Client: The target is the bromodomain of transcription initiation factor TFIID subunit 1 from Oryza sativa subsp. japonica: KRHRGGEVELSNILEKIVDHLRTMSCSFLFRKPVTKKEAPDYFDIIERPMDLGTIRDKVRKMEYKNREDFRHDVAQIALNAHTYNLNRHPHIPPLADELLELCDYLLEES
The starting antibody Fv is: VH: EVQLVESGAEVKKPGSSVKVSCKASGDTFSNYAYSWVRQAPGQGLEWMGGIALEFDVINYAQKFQGRVTITADESTSTAYMELSSLRSEDTAVYYCARGGLQDPWNGNFFANLGVWGQGTTVTVSS VL: QSALTQPASVSGSLGQSVTISCTGSSSRKDRLFDVSWYQQHPGKAPNLMIYDNKRSSGVSNRFSGSKSGNTASLTISGLQAEDEADYYCSSRNLFGQGVFGGGTKLTVL

This is the structural model for those sequences.
Amino acid sequence: KRHRGGEVELSNILEKIVDHLRTMSCSFLFRKPVTKKEAPDYFDIIERPMDLGTIRDKVRKMEYKNREDFRHDVAQIALNAHTYNLNRHPHIPPLADELLELCDYLLEES
Amino acid sequence: EVQLVESGAEVKKPGSSVKVSCKASGDTFSNYAYSWVRQAPGQGLEWMGGIALEFDVINYAQKFQGRVTITADESTSTAYMELSSLRSEDTAVYYCARGGLQDPWNGNFFANLGVWGQGTTVTVSS
Amino acid sequence: QSALTQPASVSGSLGQSVTISCTGSSSRKDRLFDVSWYQQHPGKAPNLMIYDNKRSSGVSNRFSGSKSGNTASLTISGLQAEDEADYYCSSRNLFGQGVFGGGTKLTVL
Repeated sequence: KRHRGGEVELSNILEKIVDHLRTMSCSFLFRKPVTKKEAPDYFDIIERPMDLGTIRDKVRKMEYKNREDFRHDVAQIALNAHTYNLNRHPHIPPLADELLELCDYLLEES
Repeated sequence: EVQLVESGAEVKKPGSSVKVSCKASGDTFSNYAYSWVRQAPGQGLEWMGGIALEFDVINYAQKFQGRVTITADESTSTAYMELSSLRSEDTAVYYCARGGLQDPWNGNFFANLGVWGQGTTVTVSS
Repeated sequence: QSALTQPASVSGSLGQSVTISCTGSSSRKDRLFDVSWYQQHPGKAPNLMIYDNKRSSGVSNRFSGSKSGNTASLTISGLQAEDEADYYCSSRNLFGQGVFGGGTKLTVL
């Protein structure tokens, strides 16, 4: 199996991906952690909060061992959006789905 | 009424750069997204890129990535597009255009371009 | 080559209806998202007619948009001489980059 580079190369690839995700209009609500002020019951419902800022910090700290661990965190954003917003803001989960779709495309092309 | 006024026509040599300005009159400049669209003689419309200041978004068409830079100055309500490494095929009319109010729930900052500038002719020739 | 495919030309007689199609690419990146339609007369800037199948302010109800699967359509009923123009569809791709169709010249006979 062909080697795709070391830890630094992976982090460079992932940083380009997360930076691209952050430029999308659909990303706006997912760029920073949800706060208790914004959604007081959020942490009662969501077990593993995740956002693009947190992901970017993890990329810069080289915390992702592979593309699958990175994708897992992006997918968590979509899961959380669906879990919290289905009966509250039905227009929000599709935005997270679009973000994940772009992520999958960029990972496949990397 | 809202108007977009672009800078004047330019004649450029291959290899140089051009910077076109687009001054918006009217209300809050930063609440709208601005796009640049070009049209070569006898050809169709081509989206080059856009800027949505309120959300810190700048997006470029793949074809122009690396050659185009879009900026904006809120204090003068002016958007700018700079295209570098000009070639003869960059000869075109360059339009600035404004979309609707920026709204993350719409999913696209650069859609529904309802207000257009008059166009800036850029001619690239030796 | 545009990622959105339009016929190069269409024609219709005064008072009749015409439909202009806009089809996205088969690729996941360039499939058809929400569509806008622009009218452009010679020497003029484009004018927004339809966005997300809704008429722009001041646009006659003779213009309507629809979308089914990977194809959007602009229908102009009751054709008038001033409808003779170039028409462009516009959308975006998966990356959020804008895209225009190649344009359709409408001739009113």

Consultant: The structures, and whether a mutation strengthens, weakens or preserves binding, are computed rather than measured.

Client: Numbering each chain sequentially, with H: and L: for the heavy and light chains and no prefix for the target, what does L:F95W do in CDR-L3?

Consultant: It is predicted to be harmful, so the starting design remains the baseline, our best so far. The phenylalanine rests against H20, L102, Y105 and L106, whereas the mutant cannot be placed reliably. Tryptophan may be too bulky for this spot.

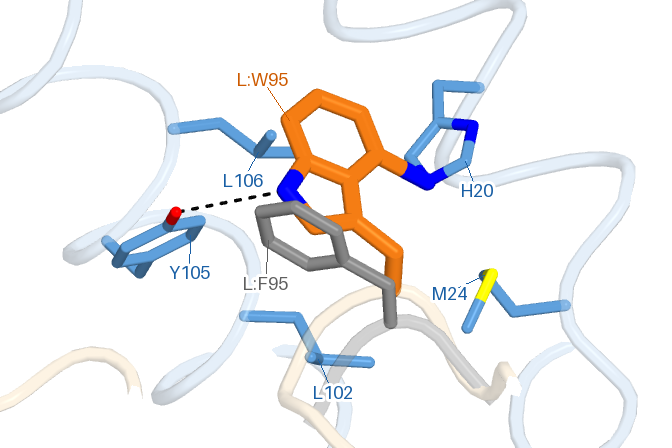
L:F95W, with the old side chain gray, the new one orange, and target residues H20, M24, L102, Y105 and L106 blue. These views use one predicted model apiece and draw its polar contacts as dashes; the text counts only contacts that most of the models share.

Client: What about L:R31N in CDR-L1?

Consultant: This is also predicted to be harmful and is dropped. The arginine forms a salt bridge with E101 on a target helix. The mutant's binding position is uncertain, but a short, neutral asparagine cannot supply that charge pairing.

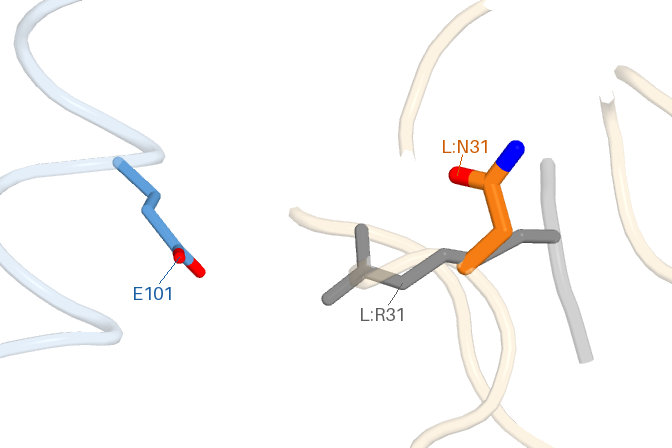
L:R31N beside target E101.

Client: And L:F95L?

Consultant: Predicted to be very helpful, it becomes the baseline. Leucine keeps the packing against H20 and Y105, gives up L102 and L106, and adds a backbone hydrogen bond to H20. Elsewhere, H:F55 gains contact with S25, while H:G107 loses its backbone hydrogen bond to that residue. Together with the tryptophan result, this suggests that a smaller hydrophobic side chain fits better.

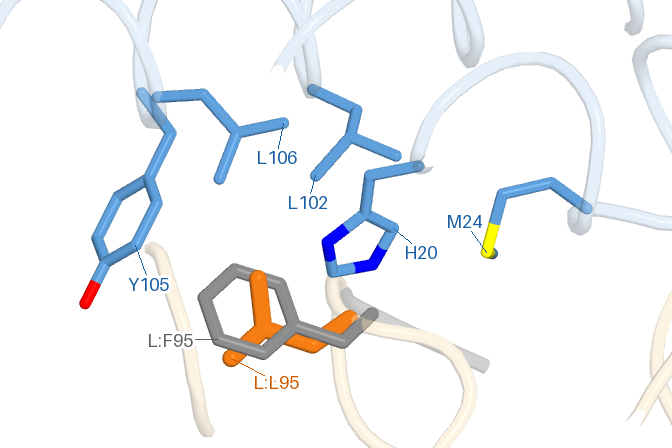
L:F95L among target H20, M24, L102, Y105 and L106.

Client: How does H:F55Y fare in CDR-H2?

Consultant: It is predicted to be harmless, leaving binding about unchanged, and the baseline stays. Tyrosine still lies against F28 but loses the S25 packing and the backbone hydrogen bond to R31. H:G107 regains its bond to S25, which may offset those losses.

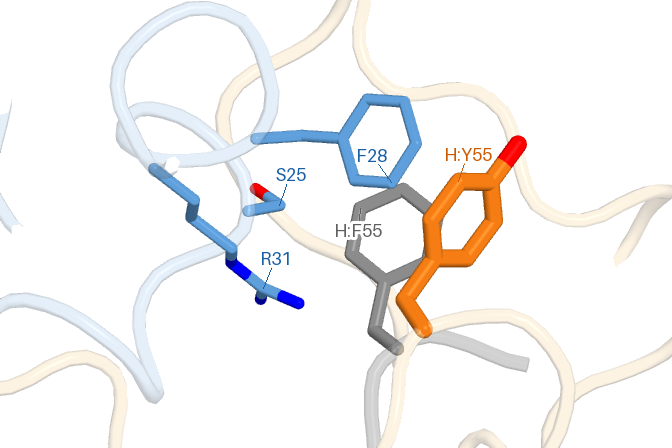
H:F55Y with target S25, F28 and R31.

Client: What happens with L:F33L in CDR-L1?

Consultant: The prediction is that it is very harmful, so phenylalanine stays. The ring only grazes E98, and the mutant has no dependable modelled position. So faint a contact does not explain the loss, though the ring might support the surrounding loops.

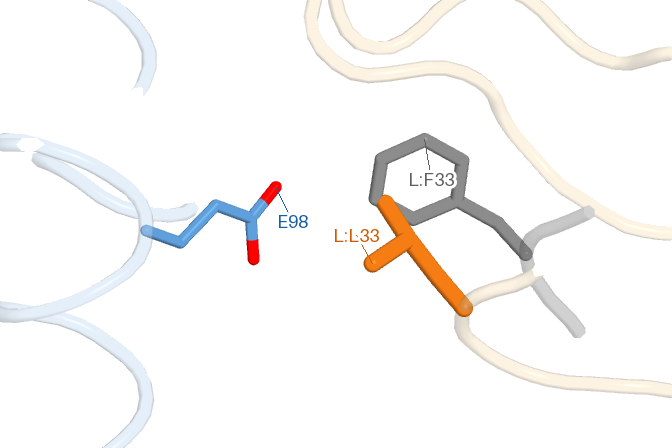
L:F33L near target E98.

Client: And H:F55R?

Consultant: That is predicted to be very harmful and is not kept. Phenylalanine packs against S25 and F28 and has a backbone hydrogen bond to R31, while arginine yields no trustworthy arrangement. Since tyrosine is tolerated, the trouble may be a positive charge in place of a ring near the target's R31.

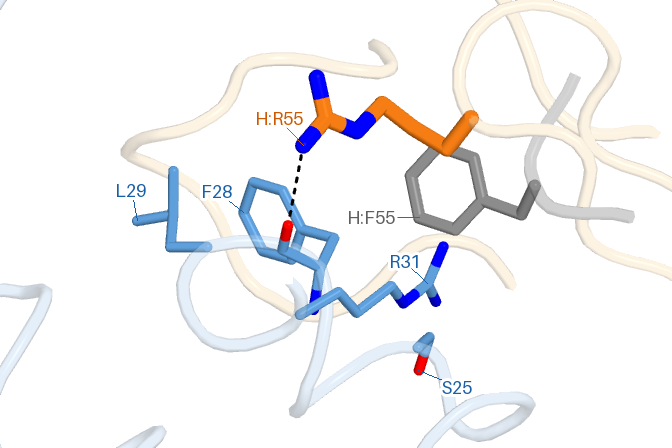
H:F55R with target S25, F28, L29 and R31.

Client: What about the combination H:F55M/H:F109Q/L:R28N/L:L94N?

Consultant: This mutant is predicted to be very harmful, and the baseline stands. Besides the H:F55 contacts, it puts at risk H:F109 against S25, L:R28 against E101 and paired with E108, and L:L94 against E101, L102 and Y105. Its own contacts are uncertain. Losing hydrophobic packing and a salt bridge is a plausible cause, but no single mutation can be blamed.

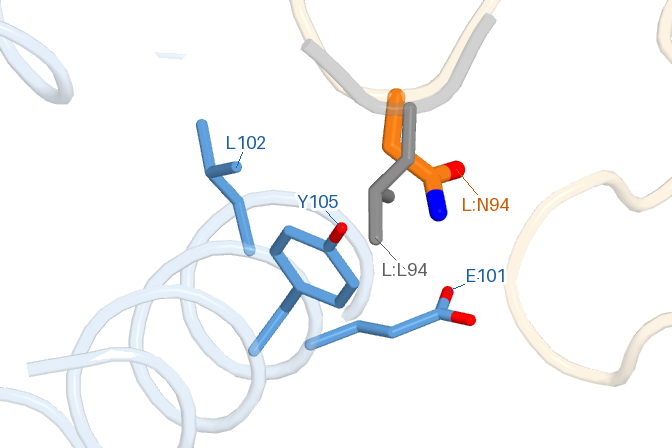
L:L94N, laid onto the earlier design's pose, with target E101, L102 and Y105.

Client: How about H:N31D/H:P104Y/L:L32E/L:L95F?

Consultant: Together they are predicted to be very harmful and are set aside. In the baseline, H:N31 and L:L32 make no lasting target contact, H:P104 lies against F28, and L:L95 engages H20 and Y105. The mutant cannot be positioned with confidence. Undoing the favorable leucine probably contributes, although the mutations are not separated here.

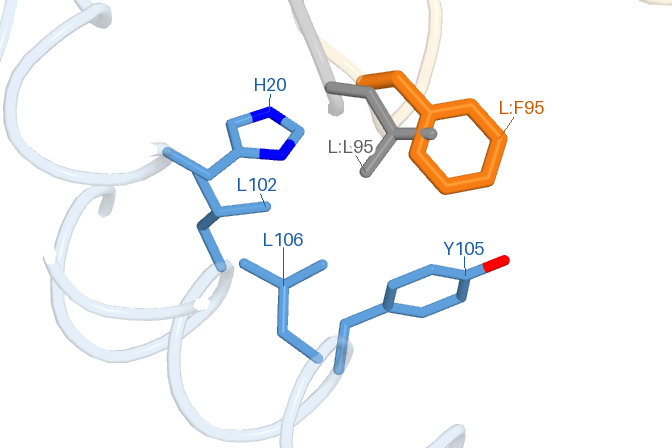
L:L95F, overlaid on the earlier design's pose, with target H20, L102, Y105 and L106.

Client: And H:F55I/H:D103H/H:W105Y/L:K29E?

Consultant: The set is predicted to be very harmful, so it is dropped. H:I55 preserves the phenylalanine's contacts. In CDR-H3, H:H103 loses a faint touch on S25, and H:Y105 meets I92 and L95 where tryptophan meets H91 and L95. L:E29 loses the lysine's packing against Y105. Reversing that charge near a helix bearing E101 and E108 could be costly, but its share is unknown.

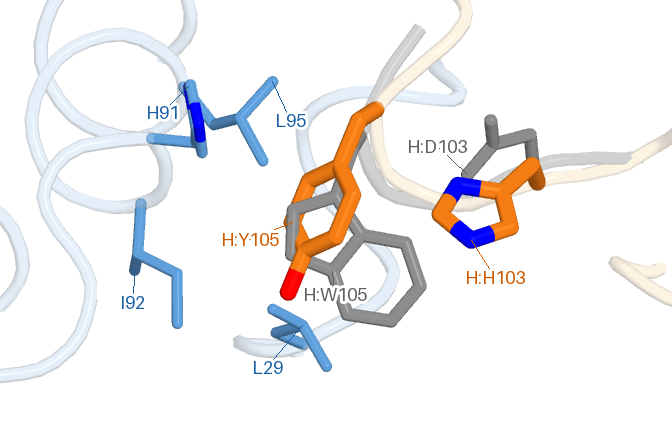
H:W105Y/H:D103H with target L29, H91, I92 and L95.

Client: What does L:G96D do in CDR-L3?

Consultant: It is predicted to be helpful and joins the baseline. Glycine hardly reaches M24, whereas aspartate packs against it and hydrogen bonds to both the backbone and side chain of S25. These gains apparently outweigh the nearby negative charge of E98, along with the loss of H:F55's contacts with S25 and R31 and H:V57's with T23.

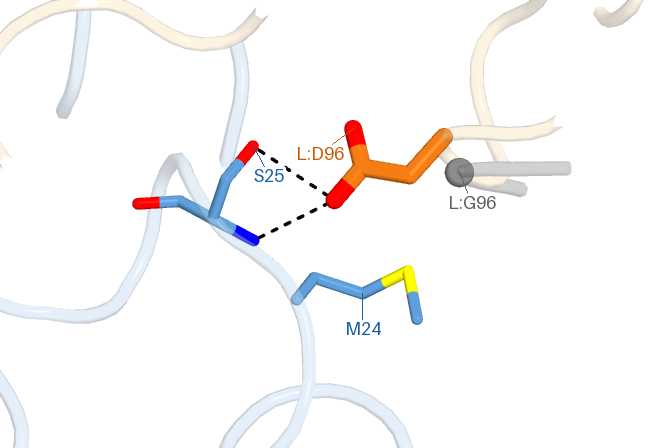
L:G96D beside target M24 and S25.

Client: And L:L94R, in the same loop?

Consultant: Arginine there is predicted to be very harmful, so leucine stays. Leucine covers E101, L102 and Y105, but arginine retains only Y105. L:R28 also loses its E101 packing and E108 salt bridge, although L:K29 picks up E108 and L:D96 gains packing against S25. Despite the acidic neighbors, this position seems to need a compact hydrophobic group.

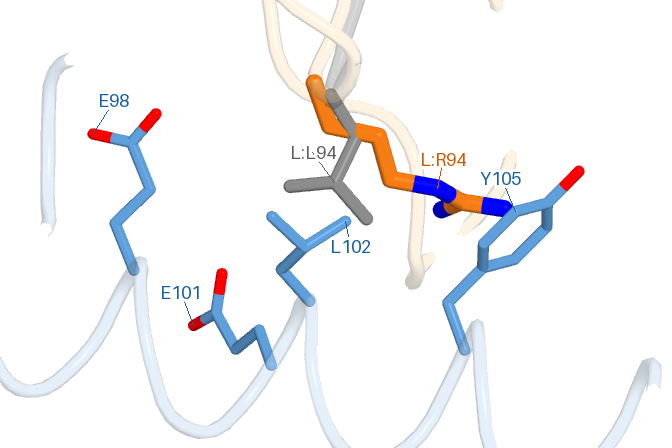
L:L94R with target E98, E101, L102 and Y105.

Client: What about H:F55Y/H:P104Y/L:D34G/L:R92K?

Consultant: This combination is predicted to be helpful, and all of it enters the baseline. H:F55 has no stable contact by now, while H:Y55 reaches F28. H:Y104 keeps proline's F28 contact and adds S25. L:K92 preserves the salt bridge to E98, and neither L:D34 nor L:G34 engages the target. Elsewhere, H:W105 trades L29 for L95, and L:F33 settles against E98. More aromatic packing around F28 may help, but the credit belongs to the group.

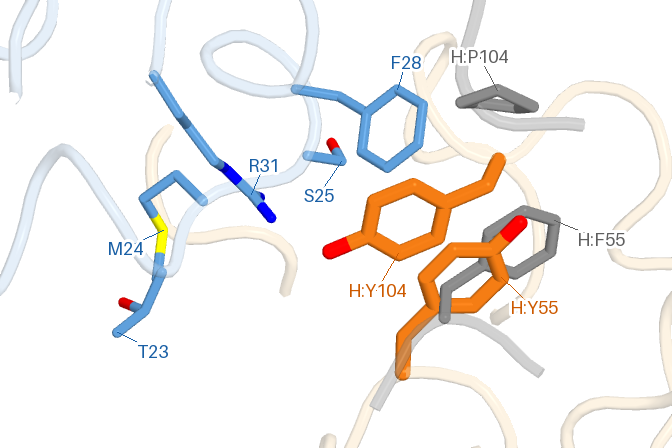
H:P104Y/H:F55Y with target T23, M24, S25, F28 and R31.

Client: Does H:G100D in CDR-H3 change anything?

Consultant: It is predicted to be harmless but no real gain, so it is not carried forward. Neither residue holds a contact with the target, which may be why the added charge matters little.

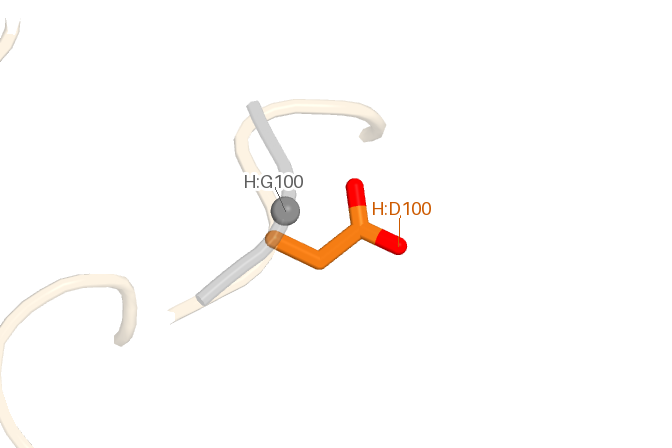
H:G100D, with no target residue close enough to draw.

Client: And H:I58T/H:G100D/H:G107A/H:N108D?

Consultant: That mutant is predicted to be harmful, leaving the baseline as it is. Heavy positions 58, 100 and 108 lack steady target contacts before and after. H:A107 brushes C26, L95 and E98 as well as the S25 that glycine skims. H:Y55 gains a backbone hydrogen bond to R31, but H:Y104 loses S25 and F28, and H:W105 loses L95. CDR-H3 may be shifting, though which mutation would cause that is unresolved.

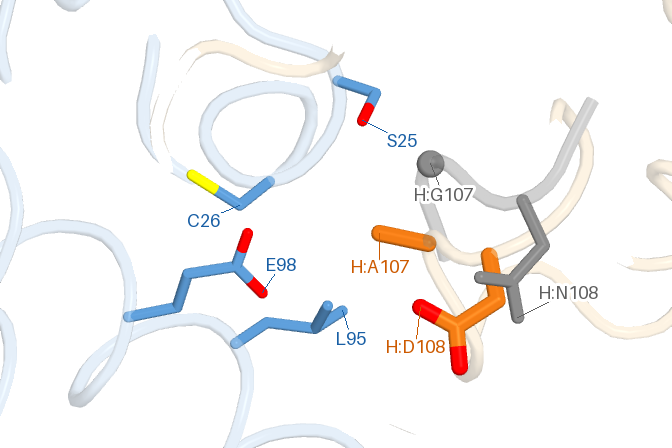
H:G107A/H:N108D near target S25, C26, L95 and E98.

Client: How does L:K29G fare in CDR-L1?

Consultant: Removing the side chain is predicted to be harmful, so lysine is retained. Lysine lies against Y105, which glycine scarcely reaches. Its long hydrocarbon segment probably provides useful packing on the ring, and glycine may also loosen the loop.

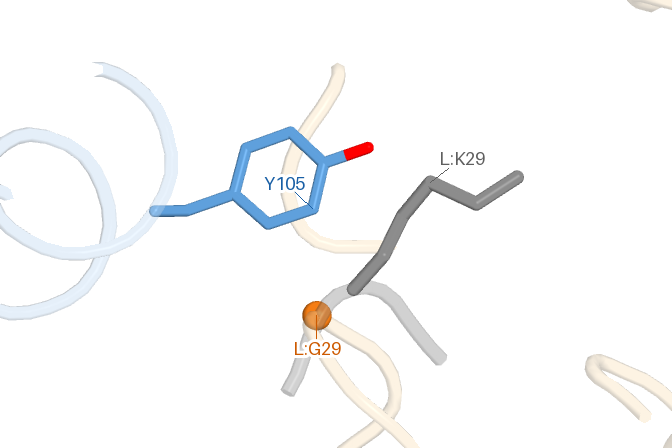
L:K29G beside target Y105.

Client: What about L:D96N?

Consultant: It is predicted to be very harmful, and aspartate stays. The M24 packing and S25 hydrogen bonds fade to glancing contacts, and H:W105 loses F28. Asparagine is similar in size, so the site seems to prefer the carboxylate as a hydrogen bond acceptor, even with E98 nearby.

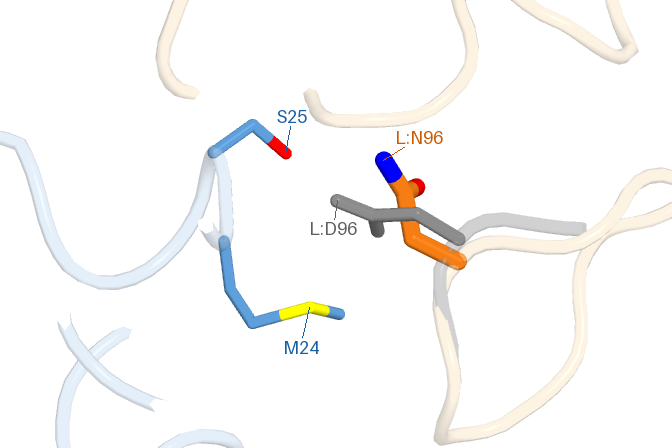
L:D96N with target M24 and S25.

Client: And L:R31L?

Consultant: This mutation is predicted to be very harmful and is discarded. The E101 salt bridge disappears, leucine finds no steady contact, and the antibody sits differently on the target. As with asparagine here, the result suggests that the charge pair helps anchor the light chain.

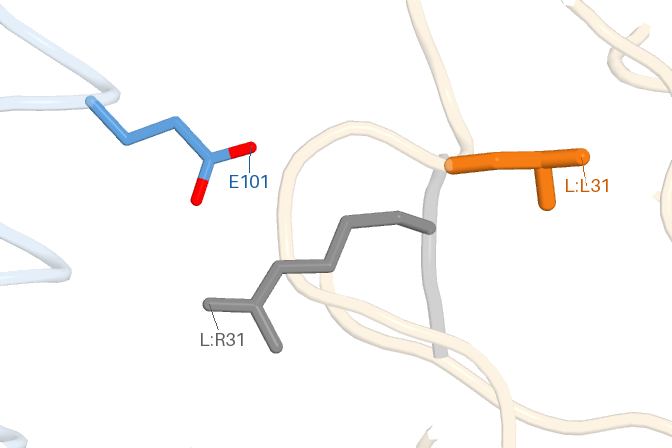
L:R31L near target E101.

Client: Which design ranks best overall?

Consultant: It carries H:F55Y/H:P104Y/L:D34G/L:R92K/L:F95L/L:G96D and is predicted to bind far better than the start, with a confidently modelled interface. Its sequence is: VH: EVQLVESGAEVKKPGSSVKVSCKASGDTFSNYAYSWVRQAPGQGLEWMGGIALEYDVINYAQKFQGRVTITADESTSTAYMELSSLRSEDTAVYYCARGGLQDYWNGNFFANLGVWGQGTTVTVSS VL: QSALTQPASVSGSLGQSVTISCTGSSSRKDRLFGVSWYQQHPGKAPNLMIYDNKRSSGVSNRFSGSKSGNTASLTISGLQAEDEADYYCSSKNLLDQGVFGGGTKLTVL

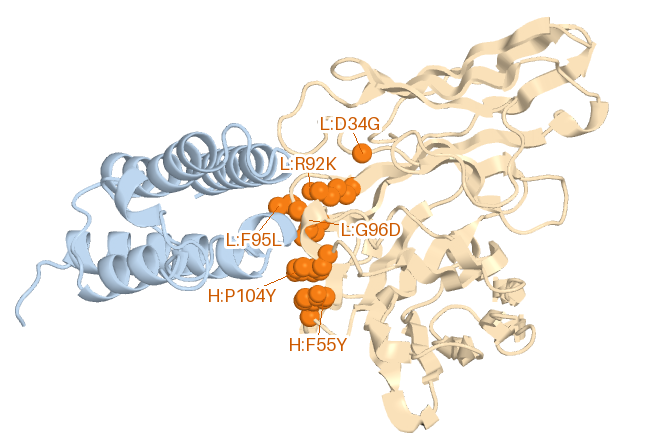
The whole final complex, with the target pale blue, the binder pale orange and side chains that differ from the start as orange spheres.

Client: What does this target want from a binder?

Consultant: Along its acidic helix, the predictions favor positive partners: L:K92 for E98, L:R31 for E101 and L:R28 for E108, with the clearest evidence for L:R31. Around Y105 they favor nonpolar packing from leucines at L:94 and L:95 and the long side chain of L:K29. The M24 and S25 patch prefers aspartate at L:96, and L:33 does better with phenylalanine than leucine. Aromatic H:Y55, H:Y104, H:W105 and H:F109 cover the region around S25 and F28, although support for them comes mostly from contacts and combined mutations.

The predictions argue against large rings at L:95, arginine at L:94 or H:55, glycine at L:29, and neutral replacements for L:R31 or L:D96. They favor charge where it meets a specific partner, with well-fitted hydrophobic side chains in between.